Shaping a nanobody against methylated-DNA--[protein]-cysteine S-methyltransferase

The target is the DNA repair protein methylated-DNA--[protein]-cysteine S-methyltransferase, or possibly one domain of it: MTDFQQLCYQTLKARVPAGKVITYAGLAQLINHPKAHRAVGSAMNKNPFAPEVPCHRVVKSNGELGGFAQDIKIKIKRLQKEGVQVINNKIVDFKTKVVKTI

The starting binder is a nanobody of 124 residues: EVQLVESGGGVVQPGGSLRLSCAASGFTLRIYFLYWYRQAAGIERELIAAISFEGEIKYVDSVKGRFTISRDNSENTMYLQMNSLRAEDTGLYYCARKIGLSFGRTRVSDMSSWGQGTLVTVSS

Co-folded model of the target and the binder:
């Protein structure tokens, strides 16, 4: 566990509640590492605390789900249980569901 | 490597004060959940105080109003200011780090790193 991973996980859990999503770049901005969106992606892939640390709420900047195919099915189930609808791997009403970070 | 080193323990009379330090190395202290525990002879370690990375602080009832947890991020060090000390405060004081889950009361087994302890003796 690196300091960067710890910061990602704690910030994600604290700032992105059920019913909301954040982008990889948005989470990077929240932890004051605004150029580190790829490292955020790596931290989400390595998350040993799912679903308590809700990496399923981290999505691409265009509102599409990221990750491996079997992870995408799990992401969709978790998001929909939280009231976040997904159609064609995209968040419905993305602009209202995304946490503002700028 | 990850290390926590307590210091500041000693012998003090009832009603006295001590300030304990927990110096961290190998990690950035401010981004973790941090804890003080104490262990009296013949008893399991008990939680005393906790501080979250966002600065939320919790105390057990027996030390509220007498003990203050704090941290200095520039020195990568956590503190426990202990005032109005009583004989029942005698024990070995440990600092601990928890990785990644949630803030609040936790079991000894949930801690990821421990210091060696510093002894506090309150006697007349």
């Amino acid at each position: 566990m690196t300091d960067f991973q710890q910061l990602c996980y704690q910030t994600l859990k604290a700032r992105v509640p059920a019913g909301k999503v954040i982008t990889y770049a948005g989470l990077a901005q929240l932890i004051n590492h605004p150029k580190a969106h790829r490292a955020v992606g790596s931290a989400m892939n390595k998350n040993p605390f799912a679903p308590e640390v809700p990496c399923h709420r981290v999505v691409k900047s265009n509102g599409e789900l990221g990750g491996f195919a079997q992870d995408i099915k799990i992401k969709i189930k978790r998001l929909q249980k939280e009231g976040v609808q997904v159609i064609n791997n995209k968040i419905v009403d993305f602009k209202t569901k995304v946490v503002k970070t700028i | 490597e990850v290390q926590l080193v307590e210091s500041g323990g000693g012998v003090v009379q009832p009603g006295g004060s001590l300030r304990l330090s927990c110096a961290a190395s190998g990690f950035t202290l401010r981004i973790y959940f941090l804890y003080w525990y104490r262990q009296a002879a013949g008893i399991e370690r008990e939680l005393i105080a906790a501080i979250s990375f966002e600065g939320e602080i919790k105390y057990v009832d027996s030390v509220k109003g007498r003990f203050t947890i704090s941290r200095d991020n520039s020195e990568n060090t956590m503190y426990l200011q202990m005032n109005s000390l009583r004989a029942e405060d005698t024990g070995l004081y440990y600092c601990a780090r928890k990785i990644g889950l949630s803030f609040g009361r936790t079991r000894v087994s949930d801690m990821s790193s421990w210091g060696q302890g510093t002894l506090v003796t309150v006697s007349s």

The site on the target combines the helix residues D3, Q6, L7, Y9, Q10 and K13 with the loop residues M1, T2, F49, E52 and V53. Numbering runs sequentially along each chain, without an antibody scheme. All structures, and all verdicts on binding, come from computation rather than measurement. Each design is made from, and compared with, the best one so far, called the working design.

Problem: Does changing L to D at position 101, in the binder's CDR3 loop, enhance affinity over the starting design?

Solution: No, predicted affinity is diminished. A hydrophobic side chain becomes a charged one, but neither version can be placed reliably on the target, so contacts offer no explanation.

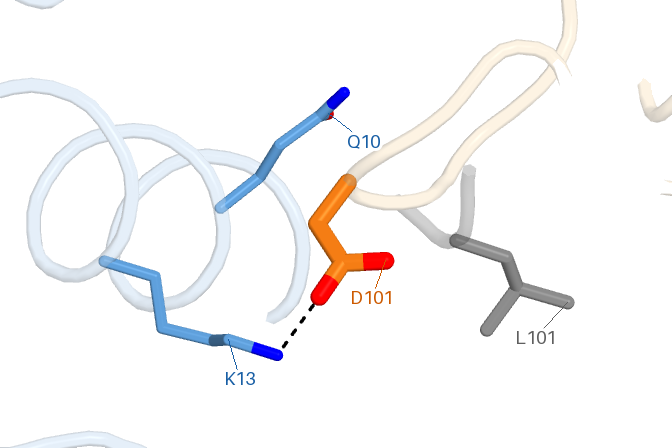
L to D at position 101 near target Q10 and K13, with the old binder laid onto the new pose, the old side chain gray, the new one orange and target residues blue. Throughout, dashed lines are the polar contacts of just the one model drawn; the discussion ignores those that don't recur across predictions.

Problem: With I to H at position 31, in CDR1, is binding tightened or loosened?

Solution: Loosened, by the look of the prediction. Histidine puts a polar ring in place of a branched hydrocarbon, but the binder's placement is uncertain with either. The starting sequence remains the working design.

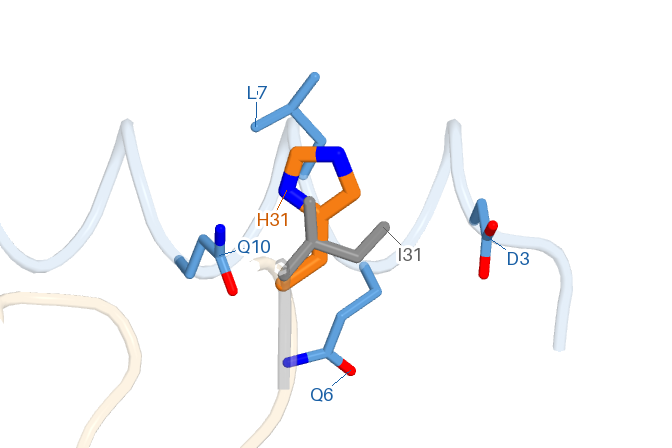
I to H at position 31, with target D3, Q6, L7 and Q10.

Problem: How do G to N at position 100 and S to F at position 102, both in CDR3, look for binding?

Solution: Poor; computed binding deteriorates. Both changes add bulk, and without a dependable structure before or after, the cause is unclear. The pair is set aside.

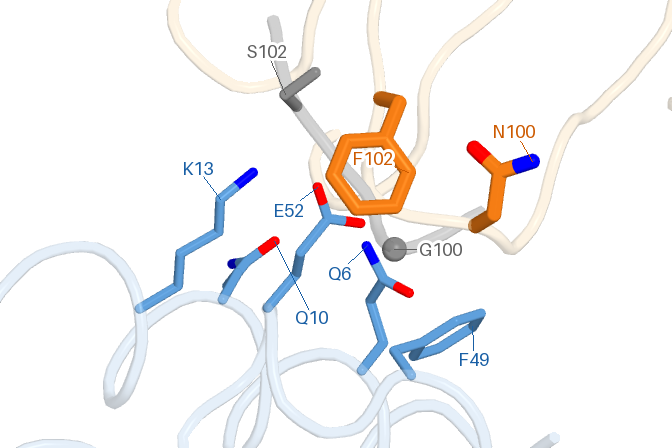
G to N at position 100 and S to F at position 102, with target Q6, Q10, K13, F49 and E52.

Problem: Take I to D at position 99 with S to F at position 102. Is it true, as a colleague thinks, that this design binds more poorly?

Solution: No, it is predicted to bind far more strongly, and it becomes the working design. The binder now has a definite placement, with its D99 against target M1 and its F102 against target E52. The two CDR3 changes arrive together, so this comparison credits neither alone.

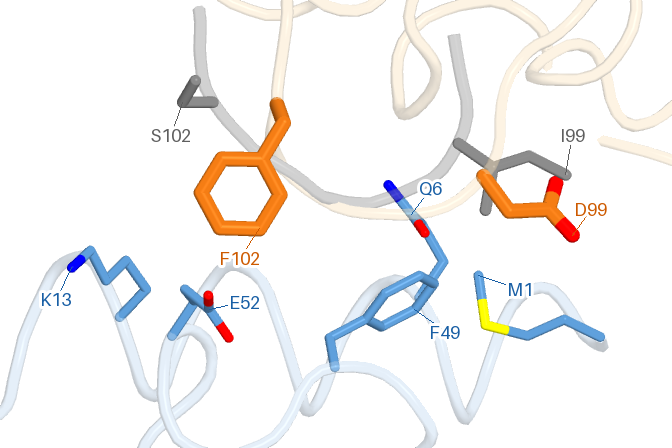
I to D at position 99 and S to F at position 102, with target M1, Q6, K13, F49 and E52.

Problem: D to A at position 99 and D to A at position 110: keep or toss?

Solution: Toss; modelled binding worsens greatly, and the placement becomes uncertain again. CDR3 loses two carboxylates, of which D99 rests on target M1 while D110 has no lasting target contact. That makes position 99 the likelier cause, though D110 could matter indirectly.

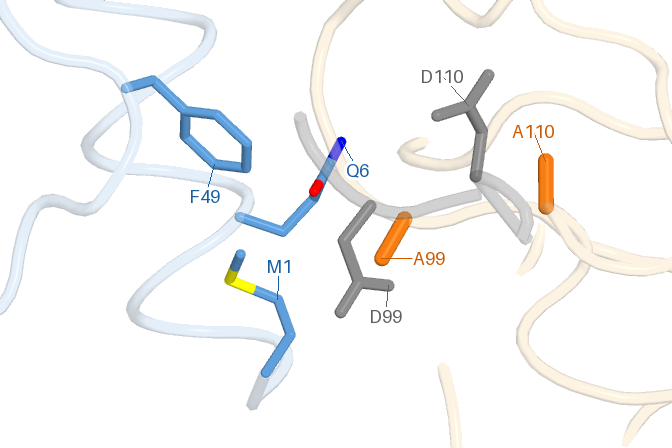
D to A at positions 99 and 110, with target M1, Q6 and F49.

Problem: Does Y to H at position 32, in CDR1, enhance affinity over the working design?

Solution: No, expected affinity is sharply diminished. The binder's Y32 hydrogen bonds to both the backbone and side chain of target D3, and lies against D3 and Q6. With histidine, no reliable complex emerges. Its smaller ring probably cannot match the reach of the tyrosine hydroxyl.

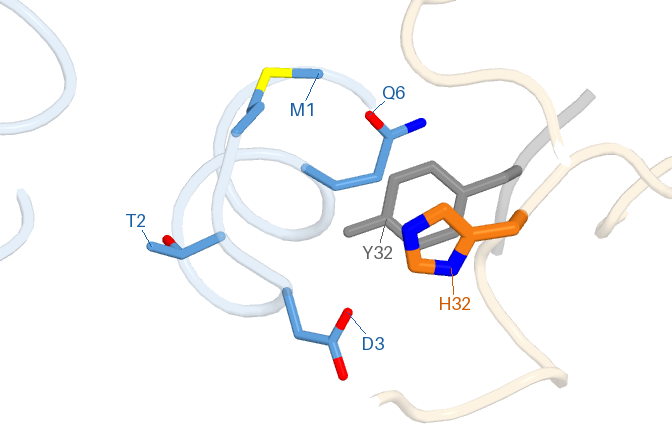
Y to H at position 32, with target M1, T2, D3 and Q6.

Problem: With D to E at position 99, is binding tightened or loosened?

Solution: Much loosened, according to the prediction. Aspartate sits against target M1, whereas glutamate leaves the binder without a clear placement. The charge is the same and the side chain only one carbon longer, which suggests that this position is sensitive to geometry.

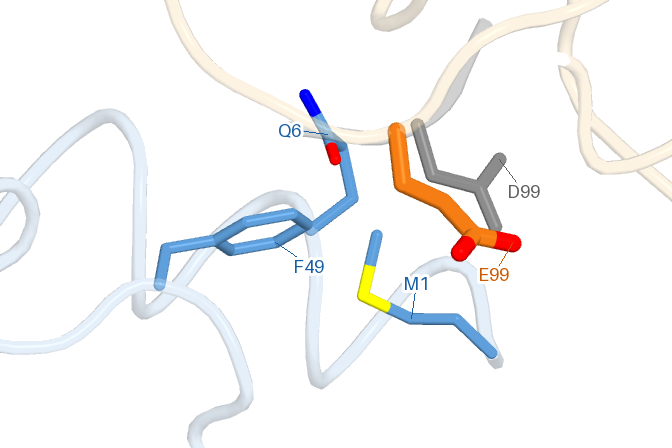
D to E at position 99, with target M1, Q6 and F49.

Problem: How does R to K at position 97, at the start of CDR3, look for binding?

Solution: Poor; predicted binding deteriorates. Arginine only grazes target M1, and lysine keeps the positive charge but holds no steady contact. So faint a touch hardly explains the result.

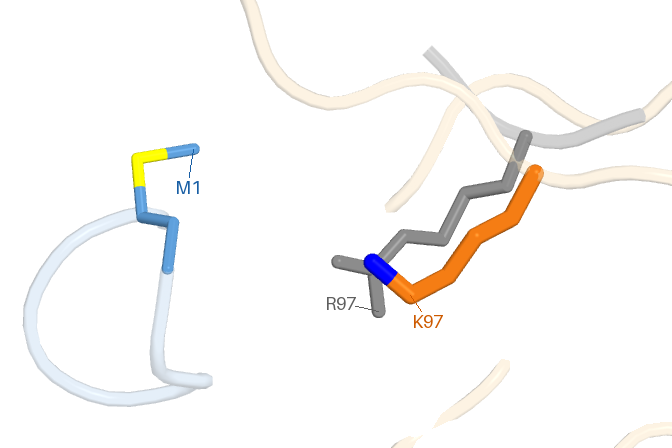
R to K at position 97, with target M1.

Problem: Consider D to L at position 99 with R to Q at position 105, both in CDR3. A colleague expects poorer binding; does the prediction agree?

Solution: Yes, computed binding is far poorer, and the complex is no longer well defined. Leucine replaces the aspartate that meets target M1, while the binder's R105 has no regular partner to lose. Sensitivity at position 99 would fit, but the two effects cannot be separated.

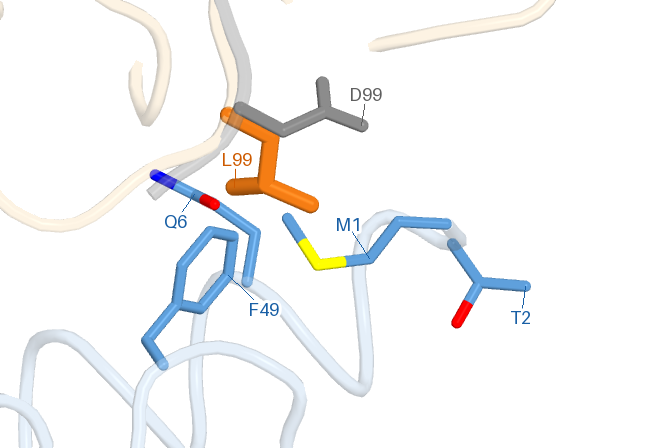
D to L at position 99, laid onto the earlier design's pose, with target M1, T2, Q6 and F49.

Problem: I to L at position 31 and Y to K at position 32: keep or toss?

Solution: Toss; predicted binding falls steeply, with no trustworthy placement. In the working design, I31 nestles against target D3, Q6 and L7, and its backbone hydrogen bonds to Q6 and Q10. Leucine branches differently, and lysine, though opposite in charge to target D3, lacks the ring and hydroxyl of Y32. Either change could be responsible.

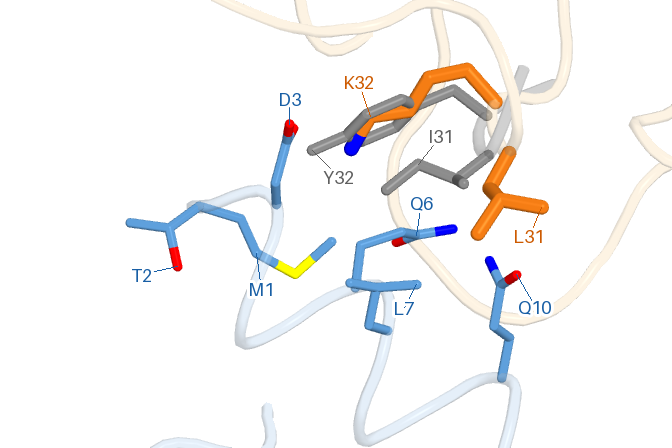
I to L at position 31 and Y to K at position 32, laid onto the earlier design's pose, with target D3, Q6, L7 and Q10.

Problem: Does I to K at position 31, with Y to N at position 32, enhance affinity?

Solution: No, modelled affinity is greatly diminished, and the binder finds no settled position. These polar replacements presumably cover target D3, Q6 and L7 less well than isoleucine and tyrosine do, though their separate shares are unknown.

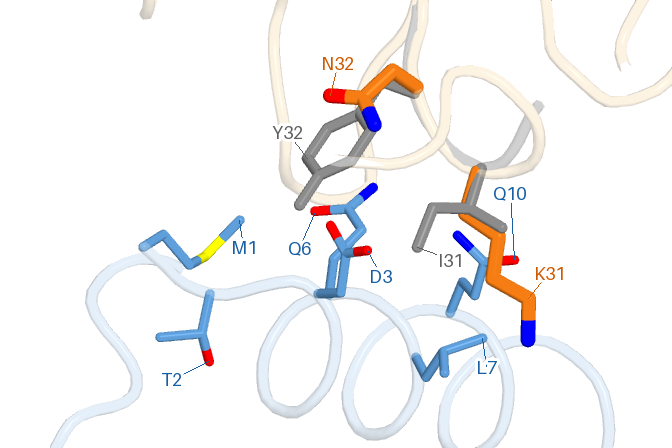
I to K at position 31 and Y to N at position 32, laid onto the earlier design's pose, with target D3, Q6, L7 and Q10.

Problem: With L to V at position 101, is binding tightened or loosened?

Solution: Tightened a great deal, by the look of the prediction, and this becomes the working design. Valine touches the same target residues as leucine, namely Y9, Q10, K13 and V53, while the binder's neighbouring F102 gains contact with target F49. A shorter side chain that is still hydrophobic may let the loop settle so that the two aromatic rings meet.

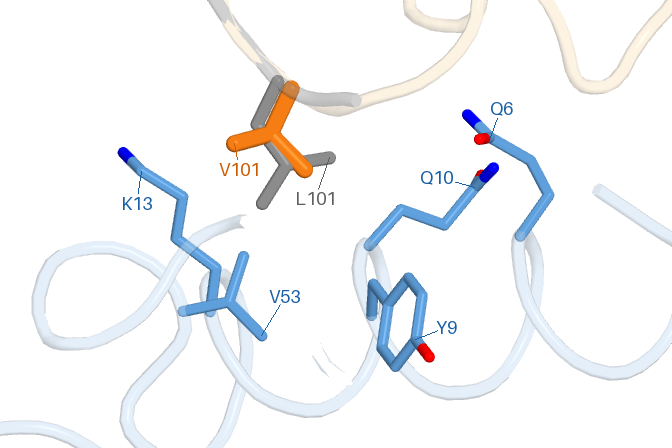
L to V at position 101, with target Q6, Y9, Q10, K13 and V53.

Problem: How does R to V at position 97 look for binding?

Solution: Very poor; computed binding deteriorates sharply, and the placement turns uncertain. Arginine's light brush with target M1 does not account for this. Since lysine also falls short, arginine may help support the shape of CDR3 in a way that charge alone cannot.

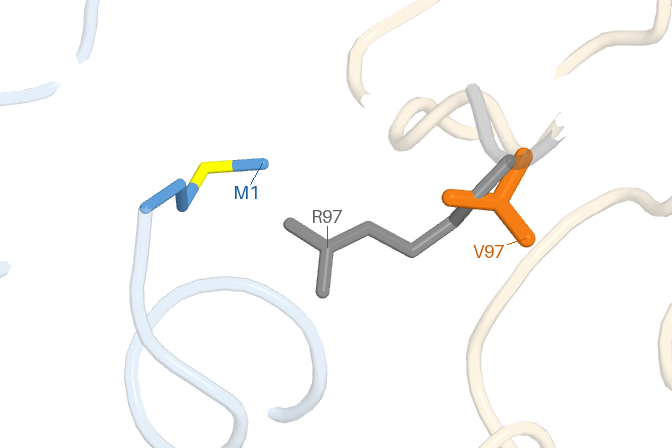
R to V at position 97, laid onto the earlier design's pose, with target M1.

Problem: Take R to G at position 107, in CDR3. Is it true, as a colleague suspects, that this design binds more poorly?

Solution: Yes, it is predicted to bind more poorly. Neither residue keeps a contact with the target, yet the binder's F102 loses touch with target F49. Glycine may make the loop more flexible and so disturb a contact several residues away.

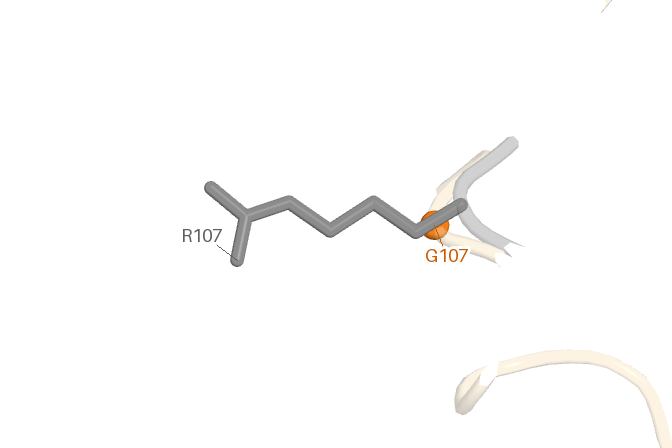
R to G at position 107, with no target residue near enough to be drawn.

Problem: I to V at position 31 and D to T at position 99: keep or toss?

Solution: Toss; expected binding is far worse. The binder's V31 still meets target Q6 and L7, but the contact with D3 and the backbone hydrogen bonds to Q6 and Q10 are gone. T99 still touches target M1, now without a charge, and F102 parts from target F49. Neither change can be blamed alone.

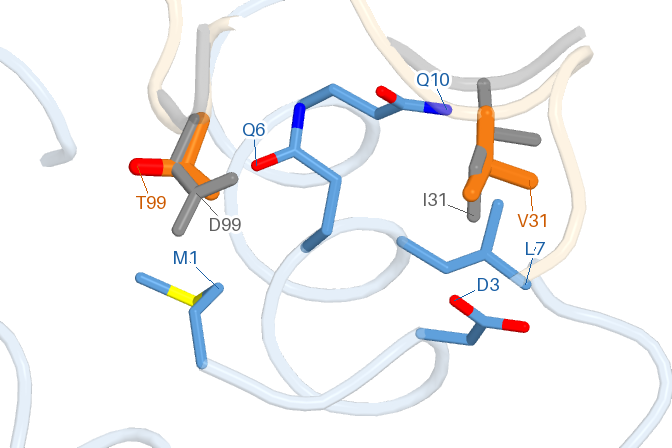
I to V at position 31 and D to T at position 99, with target M1, D3, Q6, L7 and Q10.

Problem: Does F to R at position 27, in CDR1, enhance affinity over the working design?

Solution: No, predicted affinity is diminished. Phenylalanine only skims target D3, whereas arginine forms a salt bridge with it and a hydrogen bond to the backbone of target M1. However, the binder's T28 loses its hydrogen bonds to D3, and Y32 loses its bond to the D3 backbone. The new interactions seem to be worth less than those they displace.

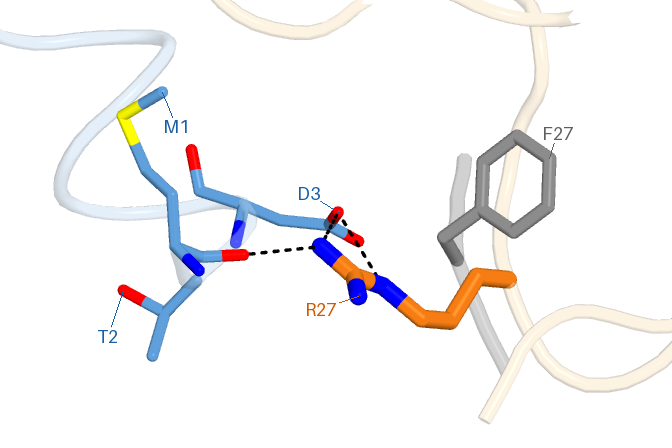
F to R at position 27, with target M1, T2 and D3.

Problem: With D to L at position 99 and V to L at position 101, is binding tightened or loosened?

Solution: Greatly loosened, going by the computation, and no dependable complex remains. The changes replace the aspartate against target M1 and the valine against target Y9, Q10, K13 and V53. Single changes have already favored D99 and V101, so both losses plausibly contribute.

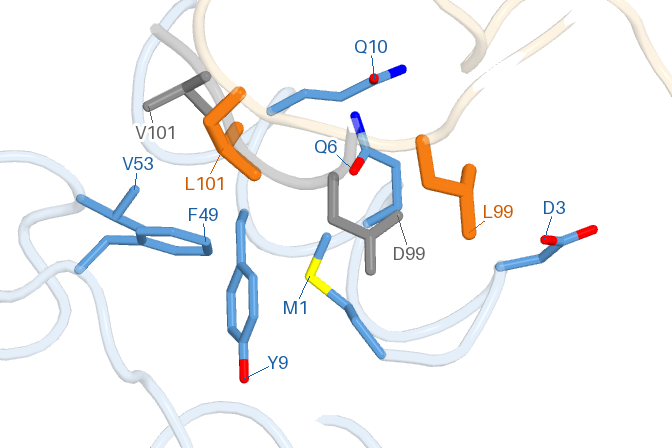
D to L at position 99 and V to L at position 101, with target residues including M1, Y9, Q10 and V53.

The best design overall carries I to D at position 99, L to V at position 101 and S to F at position 102: EVQLVESGGGVVQPGGSLRLSCAASGFTLRIYFLYWYRQAAGIERELIAAISFEGEIKYVDSVKGRFTISRDNSENTMYLQMNSLRAEDTGLYYCARKDGVFFGRTRVSDMSSWGQGTLVTVSS

It is predicted to bind far better than the start, and its interface is modelled with moderate confidence.

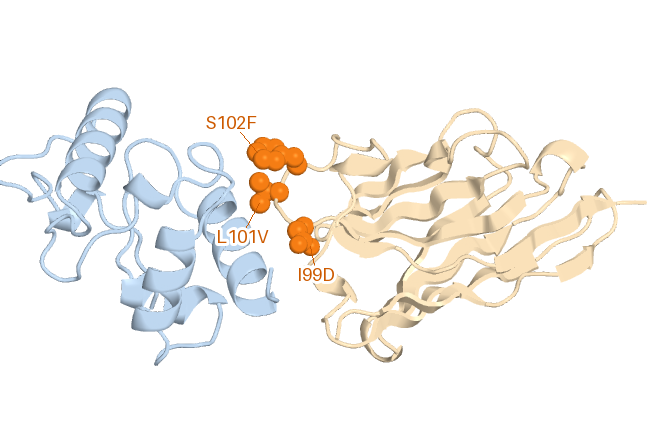
The whole final complex, with the target pale blue, the binder pale orange and the side chains that differ from the start as orange spheres.

Against this target, the predictions favor a CDR1 that fits closely around target D3 and Q6. The hydroxyl-bearing T28 and Y32 hydrogen bond to D3, while the branched, hydrophobic I31 covers D3, Q6 and L7 and offers its backbone to Q6 and Q10. From CDR2, the binder's F53 also leans on target Q10.

In CDR3, they favor a short acidic residue at 99 against target M1 and a compact hydrophobic one at 101 among target Y9, Q10, K13 and V53. The binder's G100 bonds through its backbone to target Q6, and the aromatic F102 lies against target F49 and E52, though neither is tested alone. Arginine is preferred at 97 and 107 despite little or no direct contact.

The predictions argue against lengthening residue 99, enlarging residue 101 or making it acidic, replacing I31 or Y32, and adding a salt bridge to target D3 at the cost of the hydrogen bonds already around it.